# Designing a minibinder for an archaeal KaiC-like protein

The target is a KaiC-like domain-containing protein from Archaea.

Target sequence: MSVSSNIVDKLSELPPASSLALYVDVNTYFDALRAIVDIFATKDDLYVFYISSTIPSKNIVGLLEILGVDTSRVFFVDTISHLMANAGEMSDKFLYIESPTMLENVMLKIEYLLRKYNDKKAIVVLDSVNSMAIHNDLKILSEFLHIFVTSLRSWESYMVIISMKEQNSEEMINMLNLVCDDAYDAGGEEK

Starting binder: YRETYREAMAQVEKMERAGKDPPEARKIRDLLEEVYGLAEFLNSADVDHFFAPFLLYAKELNQ

The predicted pose of the binder on its target:
Amino acid sequence: MSVSSNIVDKLSELPPASSLALYVDVNTYFDALRAIVDIFATKDDLYVFYISSTIPSKNIVGLLEILGVDTSRVFFVDTISHLMANAGEMSDKFLYIESPTMLENVMLKIEYLLRKYNDKKAIVVLDSVNSMAIHNDLKILSEFLHIFVTSLRSWESYMVIISMKEQNSEEMINMLNLVCDDAYDAGGEEK
Amino acid sequence: YRETYREAMAQVEKMERAGKDPPEARKIRDLLEEVYGLAEFLNSADVDHFFAPFLLYAKELNQ
């Protein structure tokens, strides 16, 4: 079984609008993106609302295009480009937040997208919780994520929180267990 | 992240020399170079987590 197909199977088993903590490493990160953004979102006809905090969203687009992923249904809330004076012109595809510390603004932009693009259901992807934790106290981030996940349930939206295994602490893992409905470790190679 | 970048770029150069889909190799090169130019303003672990999968990806394409 491929890593991507295992992730798709896990997402498919979840009740609609579930929140999932998805643990990845360097070996599984690309497979996770394919599984969520390409395979699962296409299968269930979902919009993808992608919160980027690791790398500028335009570079995430470049990555997805190299992987052969269609980005036509993908919309970004970019929390990092403005800090670098690298934010492009705002559009429906790219919404920029001045700083990854502006957590309420992240939720407001996602709610804006949910309201505007309401003809289909959505999956919200946070890439990554570890990057957000660099800029935000973990207790504050935990409280925000609980509120955010609860709000997304009311919108009937899936939520995937990507967690980089190499960067996790026990405290981070415990927080994700409390916030999310379920968790999945994508693991490494299946041999 | 600098070592991971160099290794990934070496694999891209190998793709280019072998004639294995030069347009794809060009896209990978351009993306890696762009992110490398921004790397000093980003978290180094995040940058490494971007480069390392590309190194693995390019190695697989070269096999």
């Amino acid at each position: 079984m491929s890593v991507s197909s295992n992730i798709v199977d896990k997402l498919s088993e979840l009740p609609p609008a579930s929140s999932l903590a998805l643990y990845v490493d360097v070996n599984t990160y690309f497979d996770a993106l394919r599984a969520i953004v390409d395979i699962f979102a296409t299968k269930d006809d979902l919009y993808v609302f992608y919160i980027s905090s690791t790398i500028p969203s335009k570079n995430i687009v470049g990555l997805l295009e190299i992987l052969g992923v269609d980005t036509s249904r993908v919309f970004f809330v970019d929390t990092i480009s403005h800090l670098m004076a690298n934010a492009g012109e705002m559009s429906d595809k790219f919404l920029y937040i001045e700083s990854p510390t502006m957590l309420e603004n992240v939720m407001l932009k996602i709610e804006y997208l949910l309201r505007k693009y309401n003809d289909k259901k959505a999956i919200v992807v946070l890439d990554s919780v570890n990057s957000m934790a660099i800029h935000n106290d973990l207790k504050i981030l935990s409280e925000f994520l609980h509120i955010f996940v609860t709000s997304l349930r009311s919108w009937e939206s899936y939520m995937v929180i990507i967690s980089m295994k190499e960067q996790n602490s026990e405290e981070m893992i415990n927080m994700l267990n409390l916030v999310c409905d379920d968790a999945y470790d994508a693991g490494g190679e299946e041999k | 992240y600098r070592e991971t970048y160099r290794e990934a770029m070496a694999q891209v150069e190998k793709m280019e020399r072998a004639g294995k889909d030069p347009p794809e190799a060009r896209k990978i090169r351009d993306l890696l170079e762009e992110v490398y130019g921004l790397a000093e303003f980003l978290n180094s672990a995040d940058v490494d987590h971007f480069f390392a999968p590309f190194l693995l990806y390019a190695k697989e394409l070269n096999q």

All structures and outcomes here are computational predictions, not measurements.

## Step 1: Lysine 27 to methionine, phenylalanine 54 to valine

Each step modifies the template, the best binder so far. Initially, its Lys27 touches target Ile66, and its Phe54 meets target Phe30, Leu63 and Ile66. Here's my read on the pair: probably a large loss in predicted affinity.

The binder can no longer be placed reliably. Shrinking Phe54 may leave a hydrophobic gap, but either substitution could be responsible.

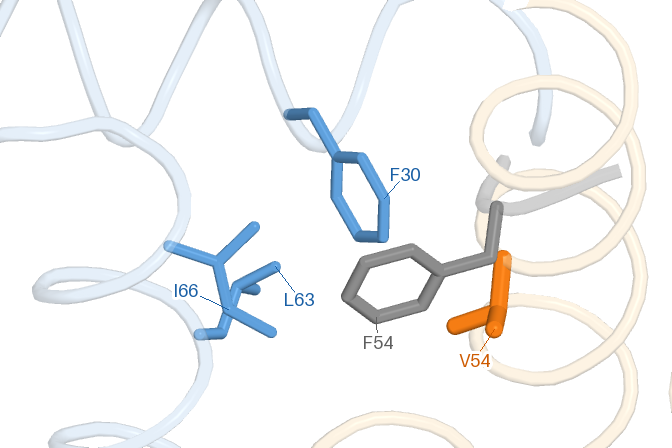
Phenylalanine 54 to valine beside target Phe30, Leu63 and Ile66, with the old side chain gray, the new one orange and target residues blue. These views use one predicted model apiece and draw its polar contacts as dashes; the description keeps to bonds found in a majority of the models.

## Step 2: Leucine 38 to valine

Binder Leu38 rests against target Met84. With valine, the modelled interface is plausibly much less stable.

Val38 touches target Pro56 and Met84, while neighboring contacts reshuffle. Valine's poor fit in helices may matter more than the added contact.

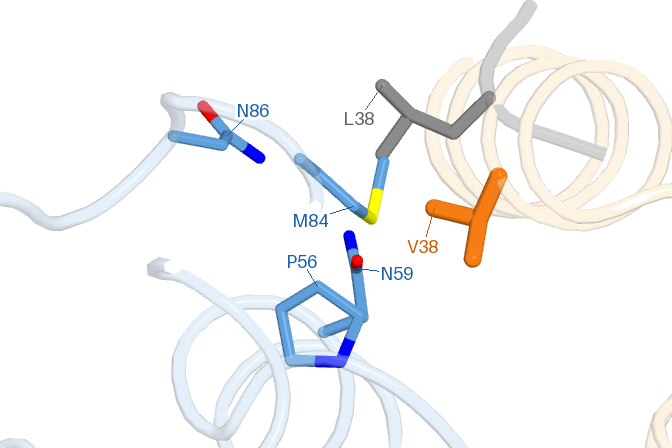
Leucine 38 to valine, with target Pro56 and Met84.

## Step 3: Tyrosine 57 to valine

Binder Tyr57 lies against target Phe30 and Leu67. Relative to the template, valine is predicted to weaken the association greatly.

Val57 keeps both partners and adds target Leu63, but the binder shifts and its Leu42 leaves target Pro56 and Met84. The large ring may help set the binder's orientation.

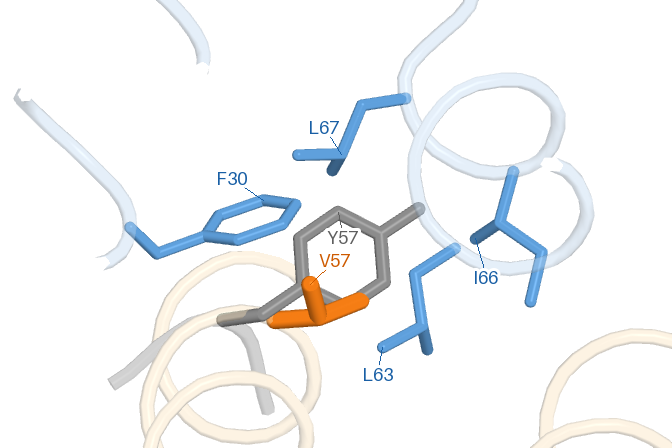
Tyrosine 57 to valine near target Phe30, Leu63 and Leu67, with the old binder overlaid on the new pose.

## Step 4: Leucine 31 to asparagine

Binder Leu31 nestles among target Asn59, Gly62, Leu63 and Ile66. My read on asparagine: probably a steep drop in predicted affinity.

Asn31 hydrogen-bonds to target Asn59 but gives up the packing, apparently a poor trade on this largely nonpolar patch.

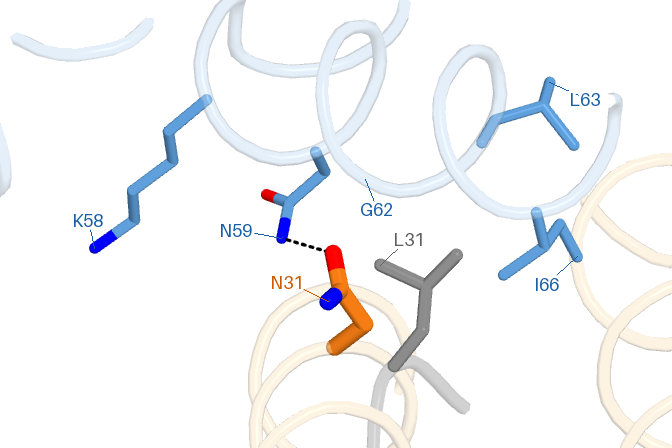
Leucine 31 to asparagine, with target Asn59, Gly62, Leu63 and Ile66.

## Step 5: Valine 47 to phenylalanine

Binder Val47 only grazes target Ile55. After this substitution, the computed interface is plausibly far less stable.

No dependable binding arrangement emerges, perhaps because the ring cannot fit in valine's space.

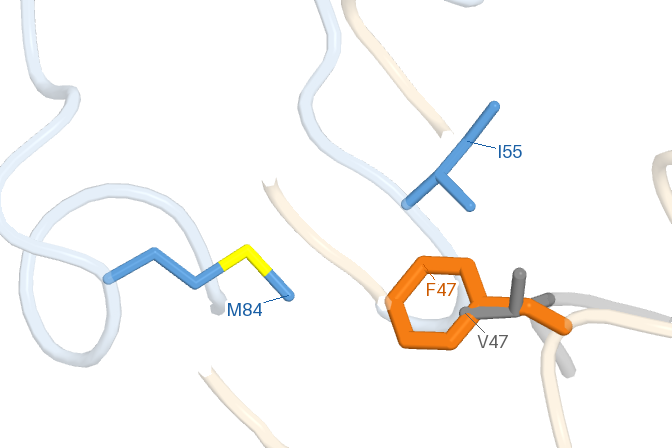
Valine 47 to phenylalanine, with target Ile55 and Met84.

## Step 6: Leucine 38 to phenylalanine

Binder Leu38 contacts target Met84. Compared with the template, phenylalanine sharply weakens the predicted association.

The ring reaches target Pro56, Ile80 and Met84, but binder Leu31, Leu42 and Asn43 lose contacts as others form. Its bulk may unsettle the surrounding fit.

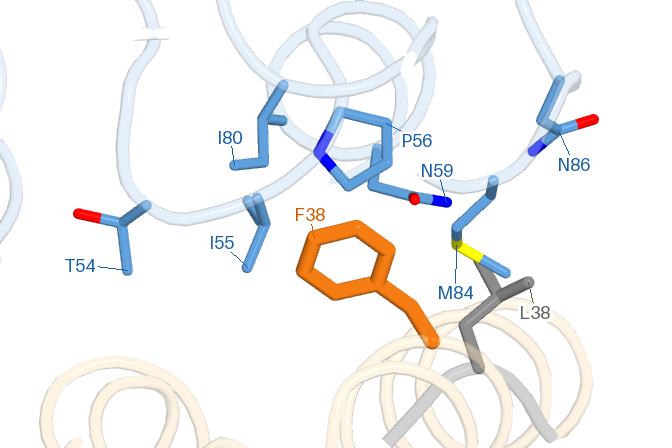
Leucine 38 to phenylalanine, with target Pro56, Ile80 and Met84.

## Step 7: Histidine 49 to valine

Binder His49 touches target Val26, Tyr29 and Met164 and hydrogen-bonds to Glu166. Here's my read on valine: probably a loss in predicted affinity.

Only the Met164 contact survives, suggesting that valine is too small to span this site.

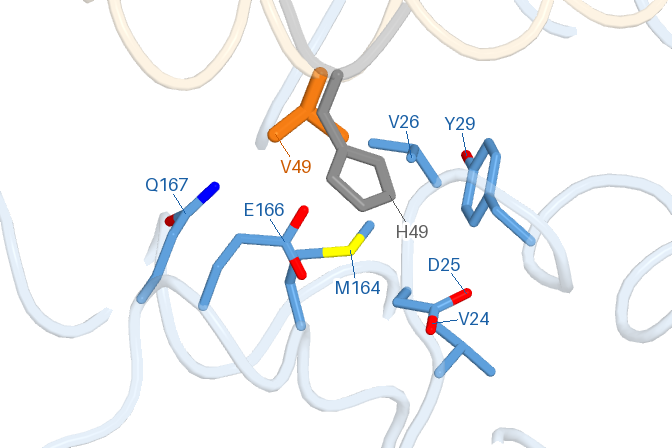
Histidine 49 to valine, with target Val26, Tyr29, Met164 and Glu166.

## Step 8: Leucine 38 to glutamate

The template's Leu38 leans on target Met84. With glutamate, the modelled interface is plausibly more stable.

Glu38 keeps that contact and adds a hydrogen bond to target Asn86. Its flexible stem likely preserves the packing while its tip reaches a polar partner. Glu38 joins the template.

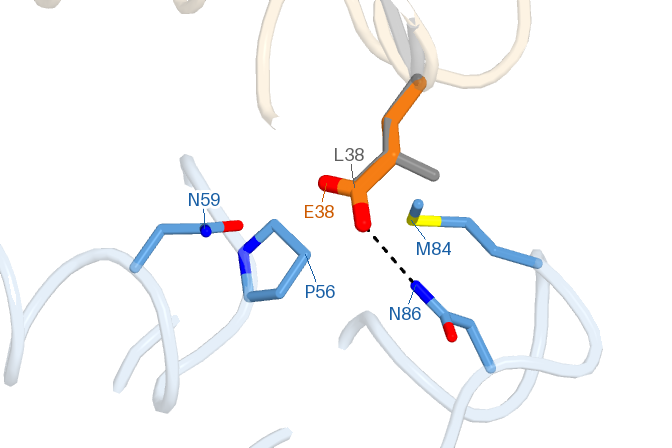
Leucine 38 to glutamate, with target Met84 and Asn86.

## Step 9: Lysine 27 to phenylalanine

Binder Lys27 lies along target Ile66. Relative to the new template, phenylalanine is expected to weaken the association severely.

The prediction finds no convincing placement. A rigid ring may fit poorly here, or lysine's charge may matter near target Glu65.

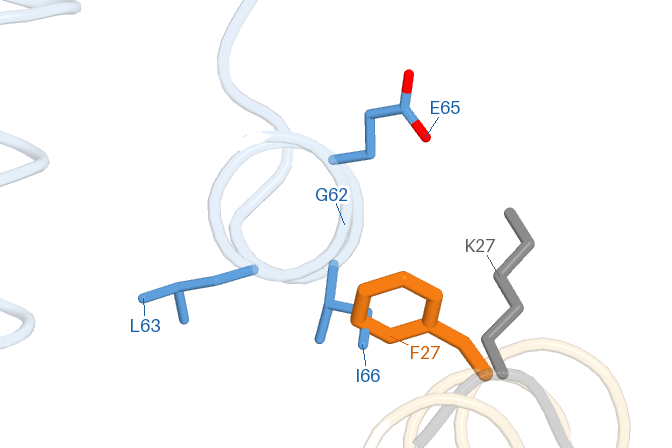
Lysine 27 to phenylalanine near target Glu65 and Ile66, with the variant overlaid on the earlier pose.

## Step 10: Valine 47 to serine

Binder Val47 brushes target Ile55. My read on serine: probably a large loss in computed affinity.

Ser47 makes no lasting target contact, and binder Val35 and Leu42 lose target Ile55 and Pro56, respectively. Since phenylalanine also fares badly, a compact hydrophobic residue may be needed to brace its neighbors.

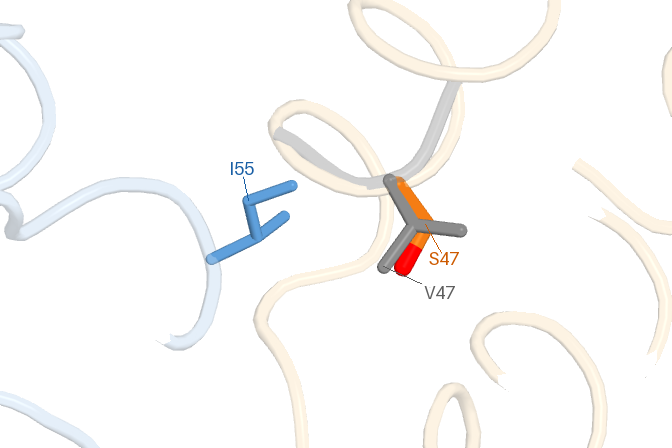
Valine 47 to serine, with target Ile55.

## Step 11: Histidine 49 to aspartate

In this template, His49 touches target Val26 and Met164 and hydrogen-bonds to Glu166. With aspartate, the predicted interface is plausibly much less stable.

Asp49 loses those contacts and puts a negative charge near target Glu166, so repulsion likely compounds the lost packing.

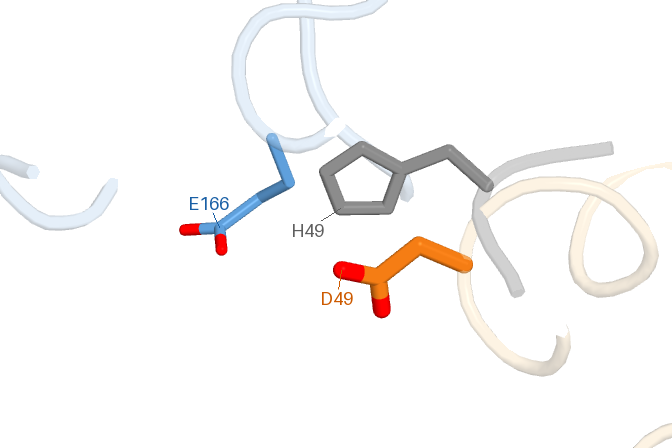
Histidine 49 to aspartate near target Glu166, with the old binder overlaid on the new pose.

## Step 12: Valine 35 to glutamine

Binder Val35 sits against target Ile55 and Asn59. Relative to the template, glutamine greatly weakens the modelled association.

The binder's position becomes uncertain. A longer, polar side chain may not suit this close-packed spot.

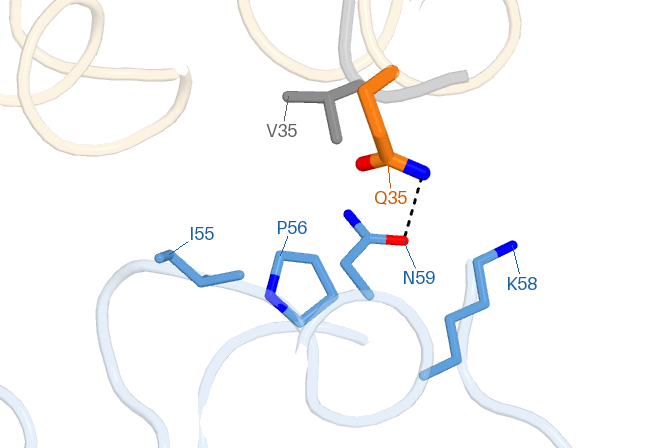
Valine 35 to glutamine, with target Ile55 and Asn59.

## Step 13: Aspartate 46 to threonine

Binder Asp46 touches target Thr54 and hydrogen-bonds to Ser131. Here's my read on threonine: probably a major loss in predicted affinity.

Thr46 keeps the Thr54 contact but loses the hydrogen bond, suggesting that the carboxylate is an important anchor.

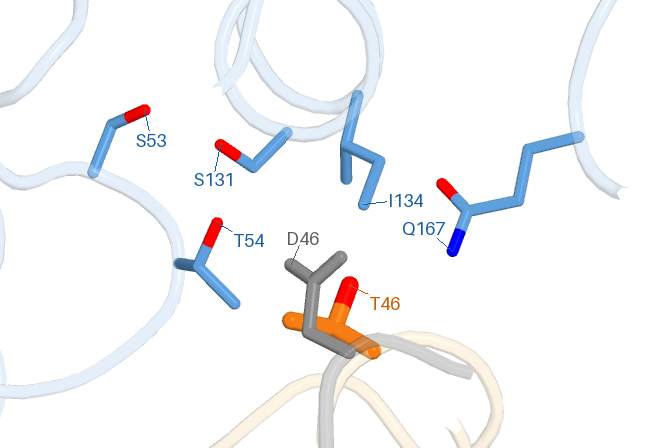
Aspartate 46 to threonine, with target Thr54 and Ser131.

## Step 14: Glutamate 24 to leucine, alanine 58 to valine

Neither binder Glu24 nor Ala58 consistently touches the target. After both substitutions, the computed interface is plausibly more stable.

Leu24 just reaches target Ile66, while Val58 stays off the interface. Leucine may extend the hydrophobic patch and valine may improve internal packing, but their effects cannot be separated. Both enter the template.

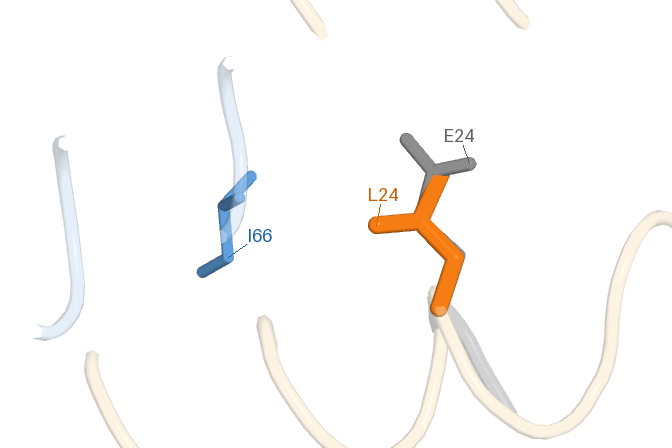
Glutamate 24 to leucine, with target Ile66.

## Step 15: Proline 53 to serine

Binder Pro53 contacts target Val26, Tyr29 and Phe30. Relative to the template, serine strengthens the predicted association.

Ser53 keeps only Phe30, and binder His49 loses its hydrogen bond to target Glu166, so contacts do not explain the gain. Removing proline may relax the helix. Ser53 is carried forward.

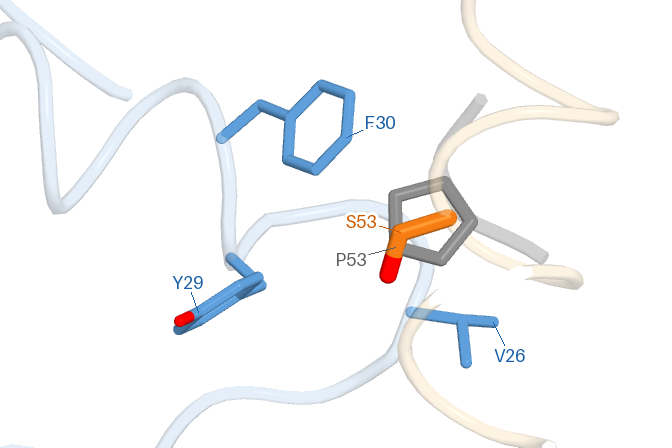
Proline 53 to serine, with target Val26, Tyr29 and Phe30.

## Step 16: Glutamate 38 to leucine

Binder Glu38 now forms a salt bridge with target Lys58 and a hydrogen bond with Asn86. My read on restoring leucine: probably no real difference in predicted affinity.

Leu38 trades those bonds for contact with target Met84. Glutamate's earlier advantage may therefore depend on the surrounding sequence. The template keeps Glu38.

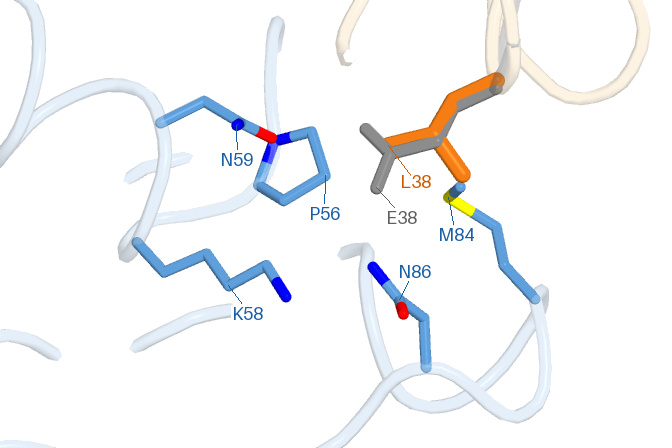
Glutamate 38 to leucine, with target Lys58, Met84 and Asn86.

## What this target wants

The best design carries Leu24, Glu38, Ser53 and Val58, and is predicted to bind far better than the starting binder.

Final sequence: YRETYREAMAQVEKMERAGKDPPLARKIRDLLEEVYGEAEFLNSADVDHFFASFLLYVKELNQ

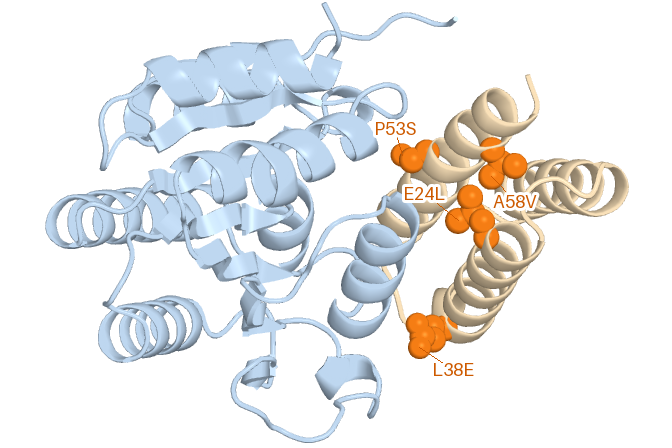
The final complex, with the target pale blue, the binder pale orange and side chains that differ from the start as orange spheres.

The predictions favor hydrophobic coverage of target Phe30, Leu63, Ile66 and Leu67, supplied by binder Leu31 and the aromatic Phe50, Phe54 and Tyr57. Near target Ile55, they favor compact valines at binder positions 35 and 47.

Around that core, they prefer binder Lys27 beside target Ile66, Asp46 bonded to target Ser131, and His49 against target Val26, Tyr29 and Met164. Binder position 38 accepts glutamate or leucine, serine outperforms proline at 53, and Leu24 and Val58 help when introduced together.

The predictions disfavor polar replacements at binder positions 31, 35 and 47, phenylalanine at 27, 38 or 47, valine at 38, 49 or 57, and a negative charge facing target Glu166.